# Shaping a nanobody against a DjlA domain protein from Imperialibacter

The starting design is a nanobody (VHH) of 122 residues, and modelling finds no reliable way to seat it on its target, a co-chaperone DjlA N-terminal domain-containing protein from Imperialibacter.

Starting binder: QVQLQESGGGLVQAGGSLRLSCAKSGRLKRILLMGWFRQAPGKEREFVAAIRELTDKTNYADSVKGRFTILRDKGMNTAYLQMNSLEPEDTAVYYCAAVWSLEFREETVNFWGQGTQVTVSS

Target: MNVRKHLSALIGLALVDHDFSDNEKHLILSIGKAHKISEREIEELILRPEKVDMDSLNDDQKFELLYDLVLLMKVDREVYYSEINYCQEIATRLGFDKAVIAELSSKIYSDPAITSDKAHLRQKVLAFKKA

Predicted starting complex, target first:
């Protein structure tokens, strides 16, 4: 997965209606650090986001994007309708039934140490792909 | 487009404190820096303080360091300038500013507030 496109989608969610929260900043910066993307590069992506190319993503990359979107949406425990709608729109563009967002939301927790078996979640998410 | 709405200006005695507010509305994406400039009568507009939206790192003009604090209200799209130990030399119109770049200079400002008068009497 192109990490810059992945981060661009997450930034779009964080800023859909509000400035970054502290938890959203920490999560986005942590994901960037794990992939060798600096704070400066993330600021540049805020200025010039990269669009996700649907044809360039395999199933694992699609799952990782949806997983991180839902994690980001839930990091502050308060979930806004605009965030749900953003996640559902991304899921639809990736070729999934938008109901997949509710499924992920029920299984993903703001504390990563609590989140259940990710491999099982991957299988469940892929079952939401449209023919 | 971004709109900036300032409040909190006024008259205060030397040694006093004042808090300015700047609320953002509209399309908030791509704002990387927010901050304040000020313009005293007969002088050029000068930098006061800025905050990076992603990292909360702050920068201050030397003349206000230790006396002024820039803060932002997470979730309310508002920046604050807490001004303590005010001096007559701080008398100016204070302008909130937002930029879409990584440089906070007058020529890089994308959106200006209307300005709020701060007057410090001796």
């Amino acid at each position: 997965m192109n990490v810059r496109k992945h981060l661009s989608a997450l930034i779009g969610l964080a800023l859909v209606d509000h400035d970054f929260s502290d938890n959203e900043k920490h999560l986005i910066l942590s994901i960037g650090k794990a992939h060798k993307i600096s704070e400066r590069e993330i600021e540049e992506l805020i200025l010039r986001p990269e669009k996700v190319d649907m044809d360039s993503l395999n199933d694992d990359q699609k799952f990782e994007l949806l997983y991180d979107l839902v994690l980001l949406m839930k990091v502050d425990r308060e979930v806004y309708y605009s965030e749900i709608n953003y996640c559902q729109e991304i899921a639809t563009r990736l070729g999934f039934d938008k109901a997949v967002i509710a499924e992920l939301s029920s299984k993903i927790y703001s504390d990563p140490a609590i989140t259940s078996d990710k491999a099982h979640l991957r299988q469940k998410v892929l079952a939401f792909k449209k023919a | 487009q971004v709109q900036l709405q300032e409040s909190g200006g006024g008259l205060v005695q030397a040694g006093g404190s004042l808090r300015l507010s700047c609320a953002k509305s509209g399309r908030l994406k791509r704002i990387l820096l927010m901050g304040w400039f000020r313009q005293a009568p007969g002088k050029e507009r000068e930098f006061v303080a800025a905050i990076r939206e992603l990292t909360d790192k702050t920068n201050y003009a030397d003349s206000v360091k230790g006396r002024f604090t820039i803060l932002r209200d997470k979730g309310m799209n508002t920046a604050y300038l807490q001004m303590n130990s005010l001096e007559p030399e701080d008398t100016a119109v204070y302008y909130c500013a937002a930029v879409w770049s990584l440089e906070f200079r007058e020529e890089t400002v994308n959106f200006w507030g209307q300005g709020t008068q701060v007057t410090v009497s001796s």

Every structure and binding outcome here is predicted by computation, not measured. Each step makes one change to the parent, the best design so far. Residues are numbered sequentially along each chain, not by an antibody scheme.

## 1. L32→D

Q: Binder L32, in CDR1, has no dependable contacts yet. Is L32→D predicted to weaken or strengthen binding?

A: Weaken it, so the parent stays. The variant has no reliable placement either, and contacts cannot explain why trading a hydrophobic side chain for an acid hurts.

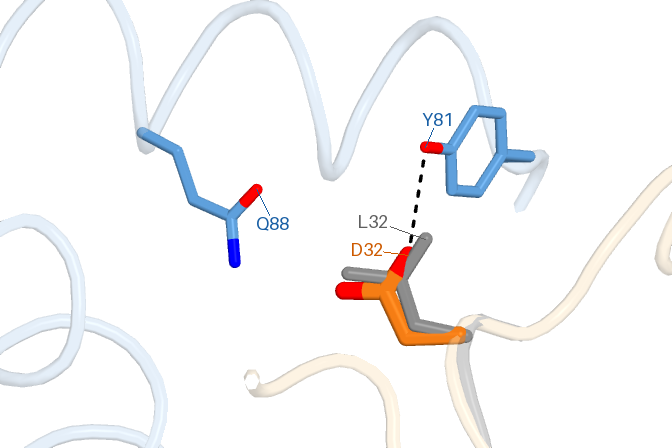
L32→D near target Y81 and Q88, with the parent overlaid on the variant's pose, the old side chain gray, the new one orange and target residues blue. Dashes in these pictures mark polar contacts in a single prediction; the text goes by what most predictions agree on, which may be fewer bonds.

## 2. L54→N

Q: Binder L54 lies in CDR2, its partners uncertain. Weaker or stronger in prediction: the binder with L54→N?

A: Weaker, and the change is dropped. The binding position remains unsettled. Asparagine is close to leucine in size but polar, so hydrophobic character may matter here.

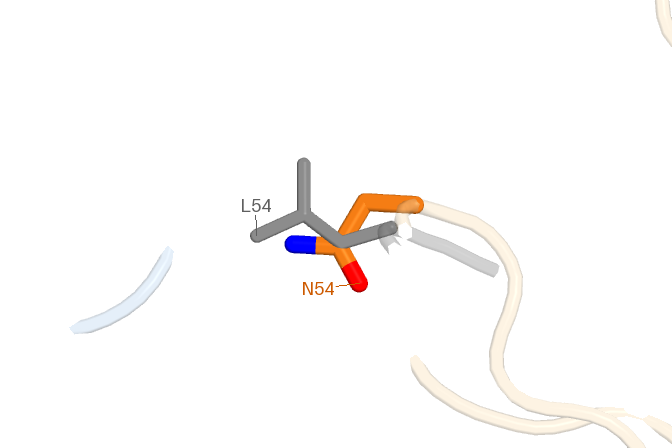
L54→N, with the parent overlaid on the variant's pose and no target residue near enough to draw.

## 3. L54→K

Q: L54→K puts a positive charge at the same unplaced CDR2 position. Does it make the modelled association less stable?

A: Yes, and L54 stays. There are no trustworthy contacts to interpret, but losses with both asparagine and lysine suggest that the position prefers a nonpolar side chain.

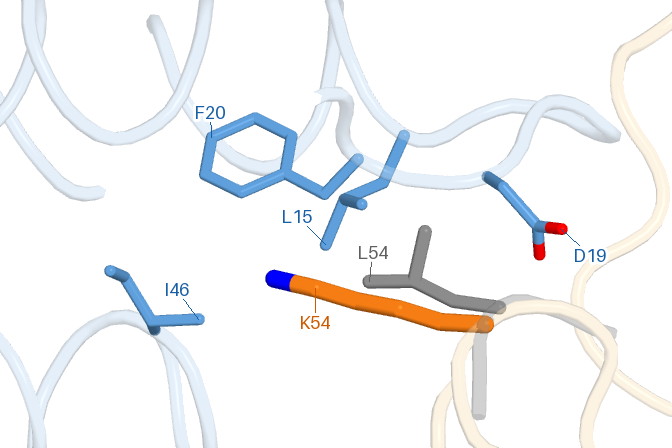
L54→K near target L15, D19, F20 and I46, with the parent overlaid on the variant's pose.

## 4. R30→K

Q: Binder R30, in CDR1, has no established partner. Which better describes the R30→K variant: a stronger predicted binder than the parent, or a weaker one?

A: Neither; it is about equivalent, and R30 is kept. The swap preserves a long, positive side chain and leaves the placement unresolved.

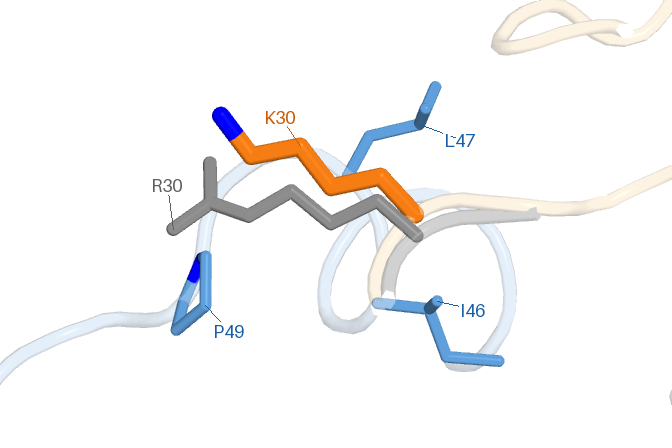
R30→K beside target I46, L47 and P49.

## 5. S101→L

Q: Binder S101 is in CDR3, with no contacts that can be assigned. True or false: S101→L would cost the binder some predicted binding.

A: True, so the parent is unchanged. Leucine may be too bulky here, though without a settled complex that is only a guess.

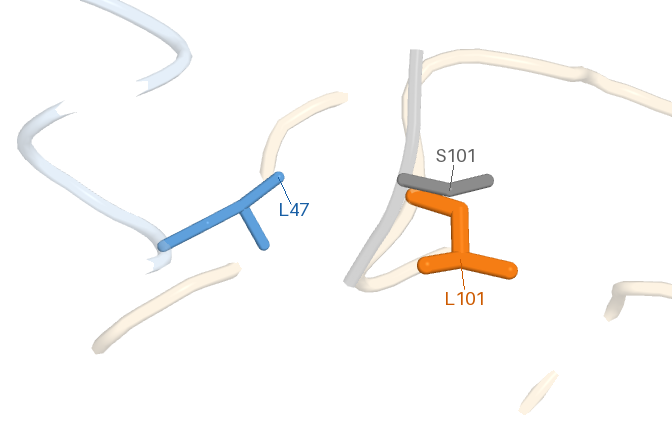
S101→L beside target L47.

## 6. L32→V

Q: L32→V shortens the CDR1 leucine, whose partners are still undefined. Pick the word for the variant's predicted binding: stronger or weaker?

A: Stronger, by a wide margin, and this becomes the parent. The binder now docks convincingly, with V32 against E43, I46 and L47 on a target helix. Valine probably fits because it is both compact and nonpolar, whereas leucine is longer and aspartate is charged.

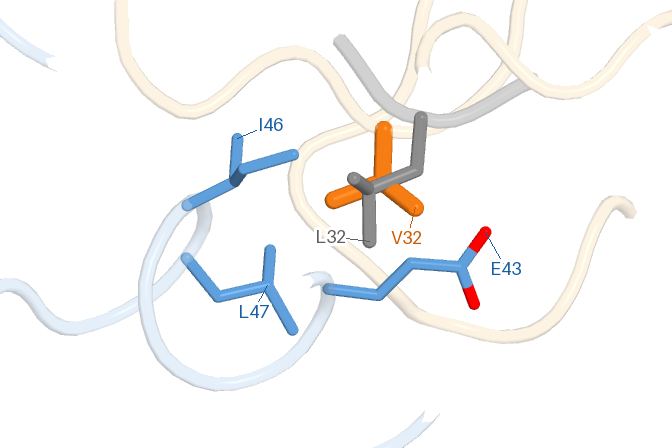
L32→V beside target E43, I46 and L47.

## 7. R52→L

Q: In the new parent, CDR2 residue R52 forms a salt bridge with target E43. Is R52→L expected to weaken or strengthen binding?

A: Weaken it greatly, so R52 stays. The variant no longer has a dependable placement. Leucine cannot pair with a carboxylate, which suggests that the salt bridge anchors the complex.

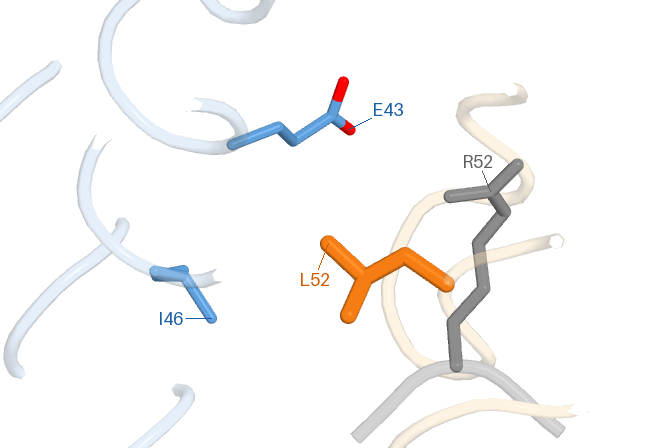
R52→L beside target E43 and I46.

## 8. R52→H

Q: R52→H offers target E43 a polar ring in place of its arginine partner. Is the modelled binding weaker or stronger?

A: Much weaker, and the change is discarded. The docking is again uncertain. Histidine is shorter than arginine and mostly uncharged at neutral pH, so it probably supplies neither the reach nor the charge.

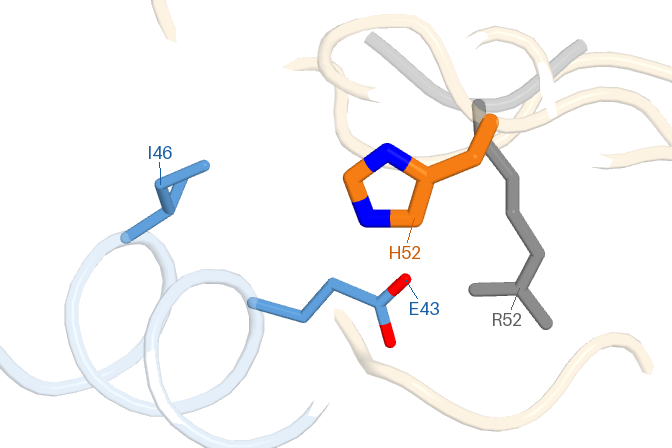
R52→H beside target E43 and I46.

## 9. L54→I

Q: Binder L54 now nestles among target F20, L29, I42 and E43. Does L54→I make the predicted association less stable?

A: Yes, far less stable, and L54 is retained. The binder loses its defined position. Isoleucine is similarly hydrophobic but branches nearer the backbone, so this largely nonpolar patch seems to require leucine's shape as well as its chemistry.

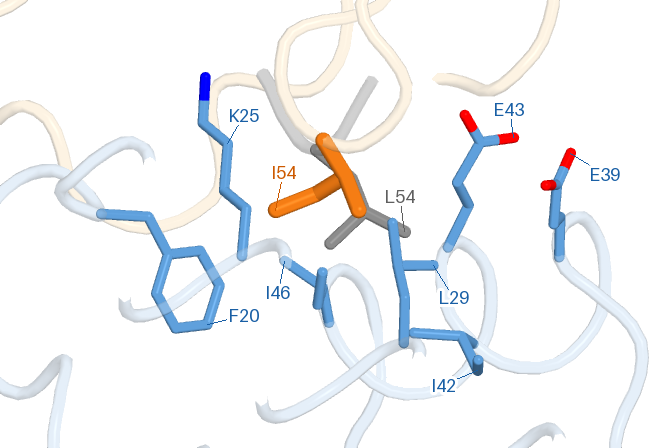
L54→I among target F20, K25, L29, E39, I42, E43 and I46.

## 10. R52→P

Q: R52→P replaces the binder arginine that pairs with target E43. Is the variant expected to be a stronger binder than the parent, or a weaker one?

A: A far weaker one, so the parent stands. No reliable complex emerges. Like leucine and histidine, proline lacks arginine's charge and length, and it may also distort the CDR2 backbone.

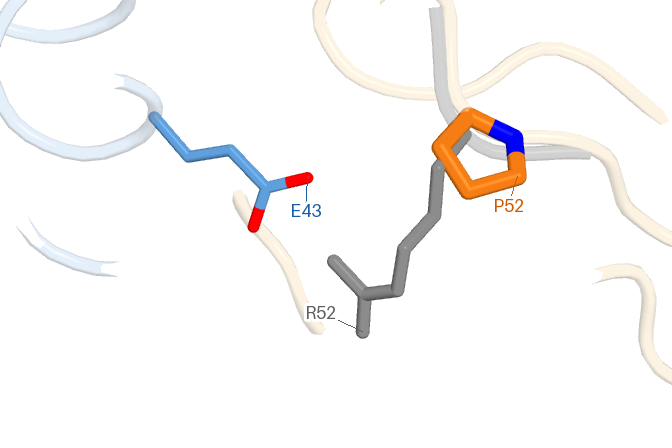
R52→P near target E43, with the variant overlaid on the parent's pose.

## 11. V32→M

Q: Binder V32 rests on target E43, I46 and L47. True or false: V32→M would cost some computed binding.

A: True, a great deal, and V32 stays. M32 touches the same residues, but the binder shifts. Its L54 reaches target K25 and its R72 pairs with target D22, while its E53 escapes the like charge of target D19. However, binder K24 loses its salt bridge to D19, and binder L28 leaves target H18. The longer side chain probably pushes the binder out of position, consistent with leucine's poor showing here.

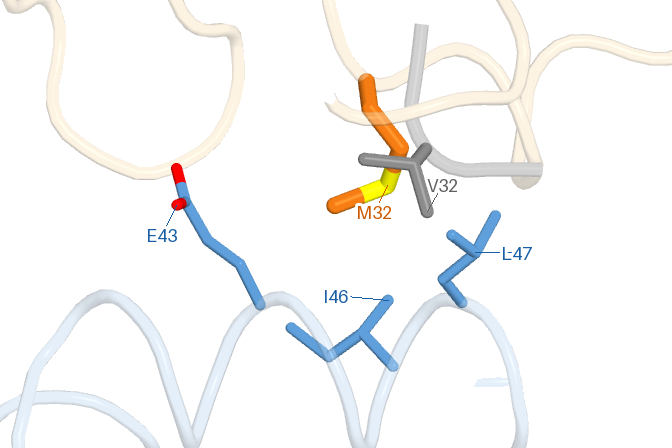
V32→M beside target E43, I46 and L47.

## 12. T55→Y

Q: Binder T55, in CDR2, lies against target E39. Which word fits predicted binding after T55→Y: stronger or weaker?

A: Weaker, so T55 is kept. Y55 touches target E39 and E43, binder L28 meets target D19, and binder D56 moves clear of target D22. Yet binder K57 loses its salt bridge to E39, and binder R72 its hydrogen bond to the backbone of target F20. Making room for the ring appears to cost more than it adds.

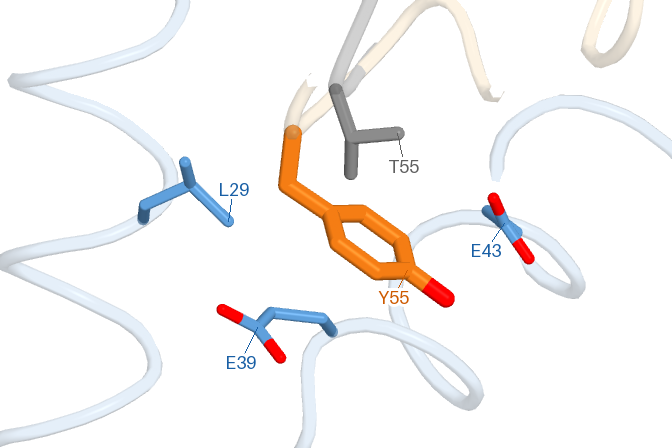
T55→Y beside target L29, E39 and E43.

## 13. E53→M

Q: Binder E53, in CDR2, sits close to target D19, another acid. Does E53→M weaken or strengthen modelled binding?

A: It strengthens it, and M53 joins V32 in the parent. M53 lies against D19. Binder R30 moves from target L47 to I46, where it also hydrogen-bonds to the backbone. Binder L28 loses target H18, and binder R72 its salt bridge to D19. Replacing charge repulsion with neutral contact probably drives the gain, though the rearrangement may contribute.

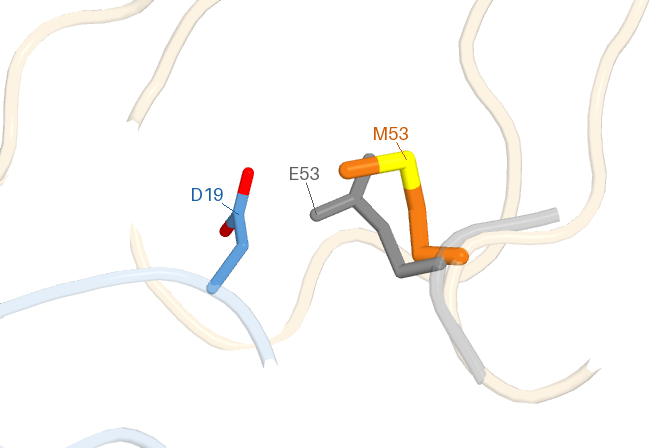
E53→M beside target D19.

## 14. D56→E

Q: Binder D56, in CDR2, forms a salt bridge with target K25 but lies near the like charge of target D22. Does D56→E make the computed association less stable?

A: Yes, and D56 remains. E56 keeps the bridge and avoids D22, but binder K74 loses its own salt bridge to D22, and binder V32 loses touch with target E43. The extra length seems to unsettle contacts worth more than the repulsion it relieves.

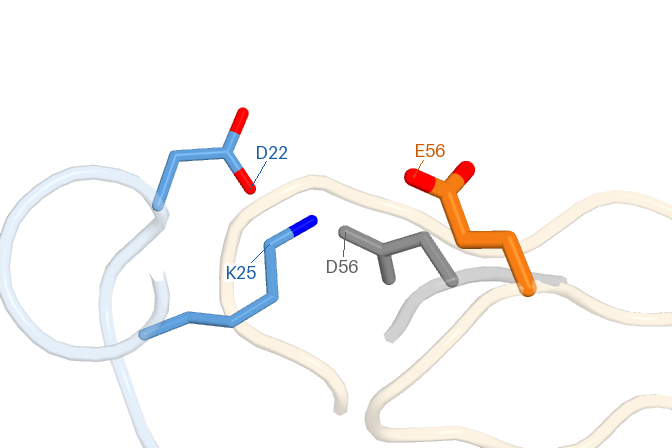
D56→E beside target D22 and K25.

## 15. L102→Q

Q: Binder L102, in CDR3, leans on target R40, E43 and L47. Does L102→Q give a stronger predicted binder than the parent, or a weaker one?

A: Neither; the two are about equal, and L102 stays. Q102 gives up L47 but still touches E43, and it hydrogen-bonds to E43 and the backbone of R40. The new polar bonds may roughly repay the lost hydrophobic contact.

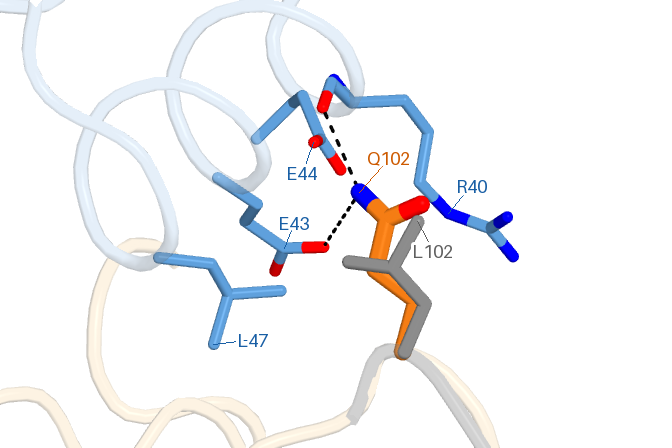
L102→Q beside target R40, E43, E44 and L47.

## 16. S101→A

Q: Binder S101 only grazes target L47. True or false: S101→A would cost the binder some predicted binding.

A: False; it is predicted to gain, and A101 is carried forward. Alanine likewise just brushes L47, so local contacts explain little, although binder R52 now also presses against target E43. Since leucine fares poorly here in the starting design, a small nonpolar residue may be what lets CDR3 settle.

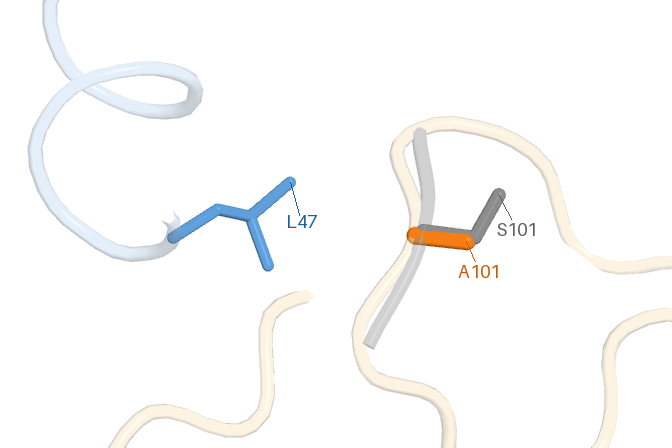
S101→A beside target L47.

## 17. T55→W

Q: Binder T55 still contacts target E39. Is T55→W predicted to make binding stronger or weaker?

A: Much weaker, and the change is not kept. W55 spreads over target L29, E39, I42 and E43, hydrogen-bonding to E43. Binder L54 gains contact and a backbone hydrogen bond with target K25 but leaves L29, while binder V32 and M53 lose target I46 and D19, respectively. As with tyrosine, a large ring seems to win its contacts at the expense of more useful ones.

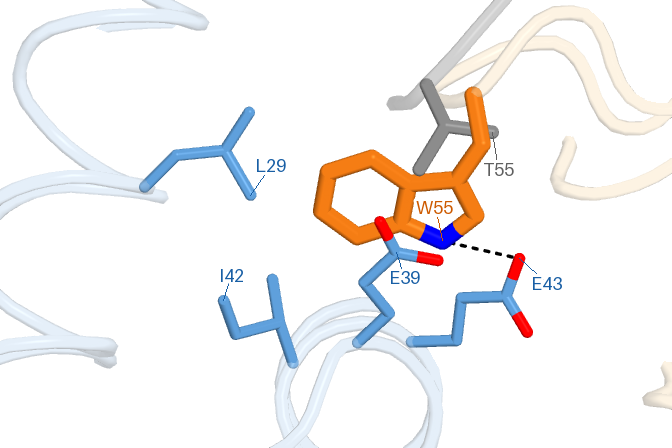
T55→W beside target L29, E39, I42 and E43.

## The resulting design

The best design carries L32→V, E53→M and S101→A. It has a well-defined modelled interface and is predicted to bind far more strongly than the starting design.

Final binder: QVQLQESGGGLVQAGGSLRLSCAKSGRLKRIVLMGWFRQAPGKEREFVAAIRMLTDKTNYADSVKGRFTILRDKGMNTAYLQMNSLEPEDTAVYYCAAVWALEFREETVNFWGQGTQVTVSS

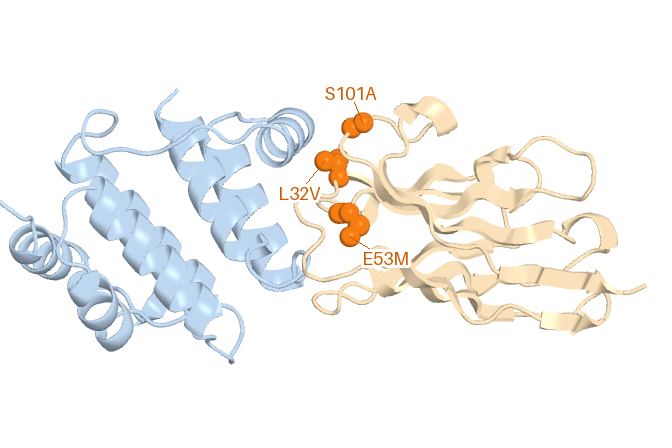
The whole final complex, with the target pale blue, the binder pale orange and the side chains changed from the start as orange spheres.

## What this target wants

The predictions favor closely fitted side chains along the target helix spanning E39 to L47. The binder does best with a compact valine at 32 against target E43, I46 and L47, an arginine at 52 to pair with E43, and a leucine at 54 in the patch formed by target F20, L29 and I42.

Around that core, the models favor complementing the target's acids. Binder K24, K57 and K74 pair with target D19, E39 and D22, respectively, though these lysines are not themselves varied. Neutral methionine suits binder position 53 better than glutamate, the short aspartate at 56 suits target K25, and alanine is preferred at 101. Position 102 accepts leucine or glutamine.

The predictions argue against longer or acidic residues at binder position 32, giving up R52, polar or differently branched residues at 54, and large aromatic rings at 55. They favor changes that preserve the fit of the whole interface over those that add contacts at a single position.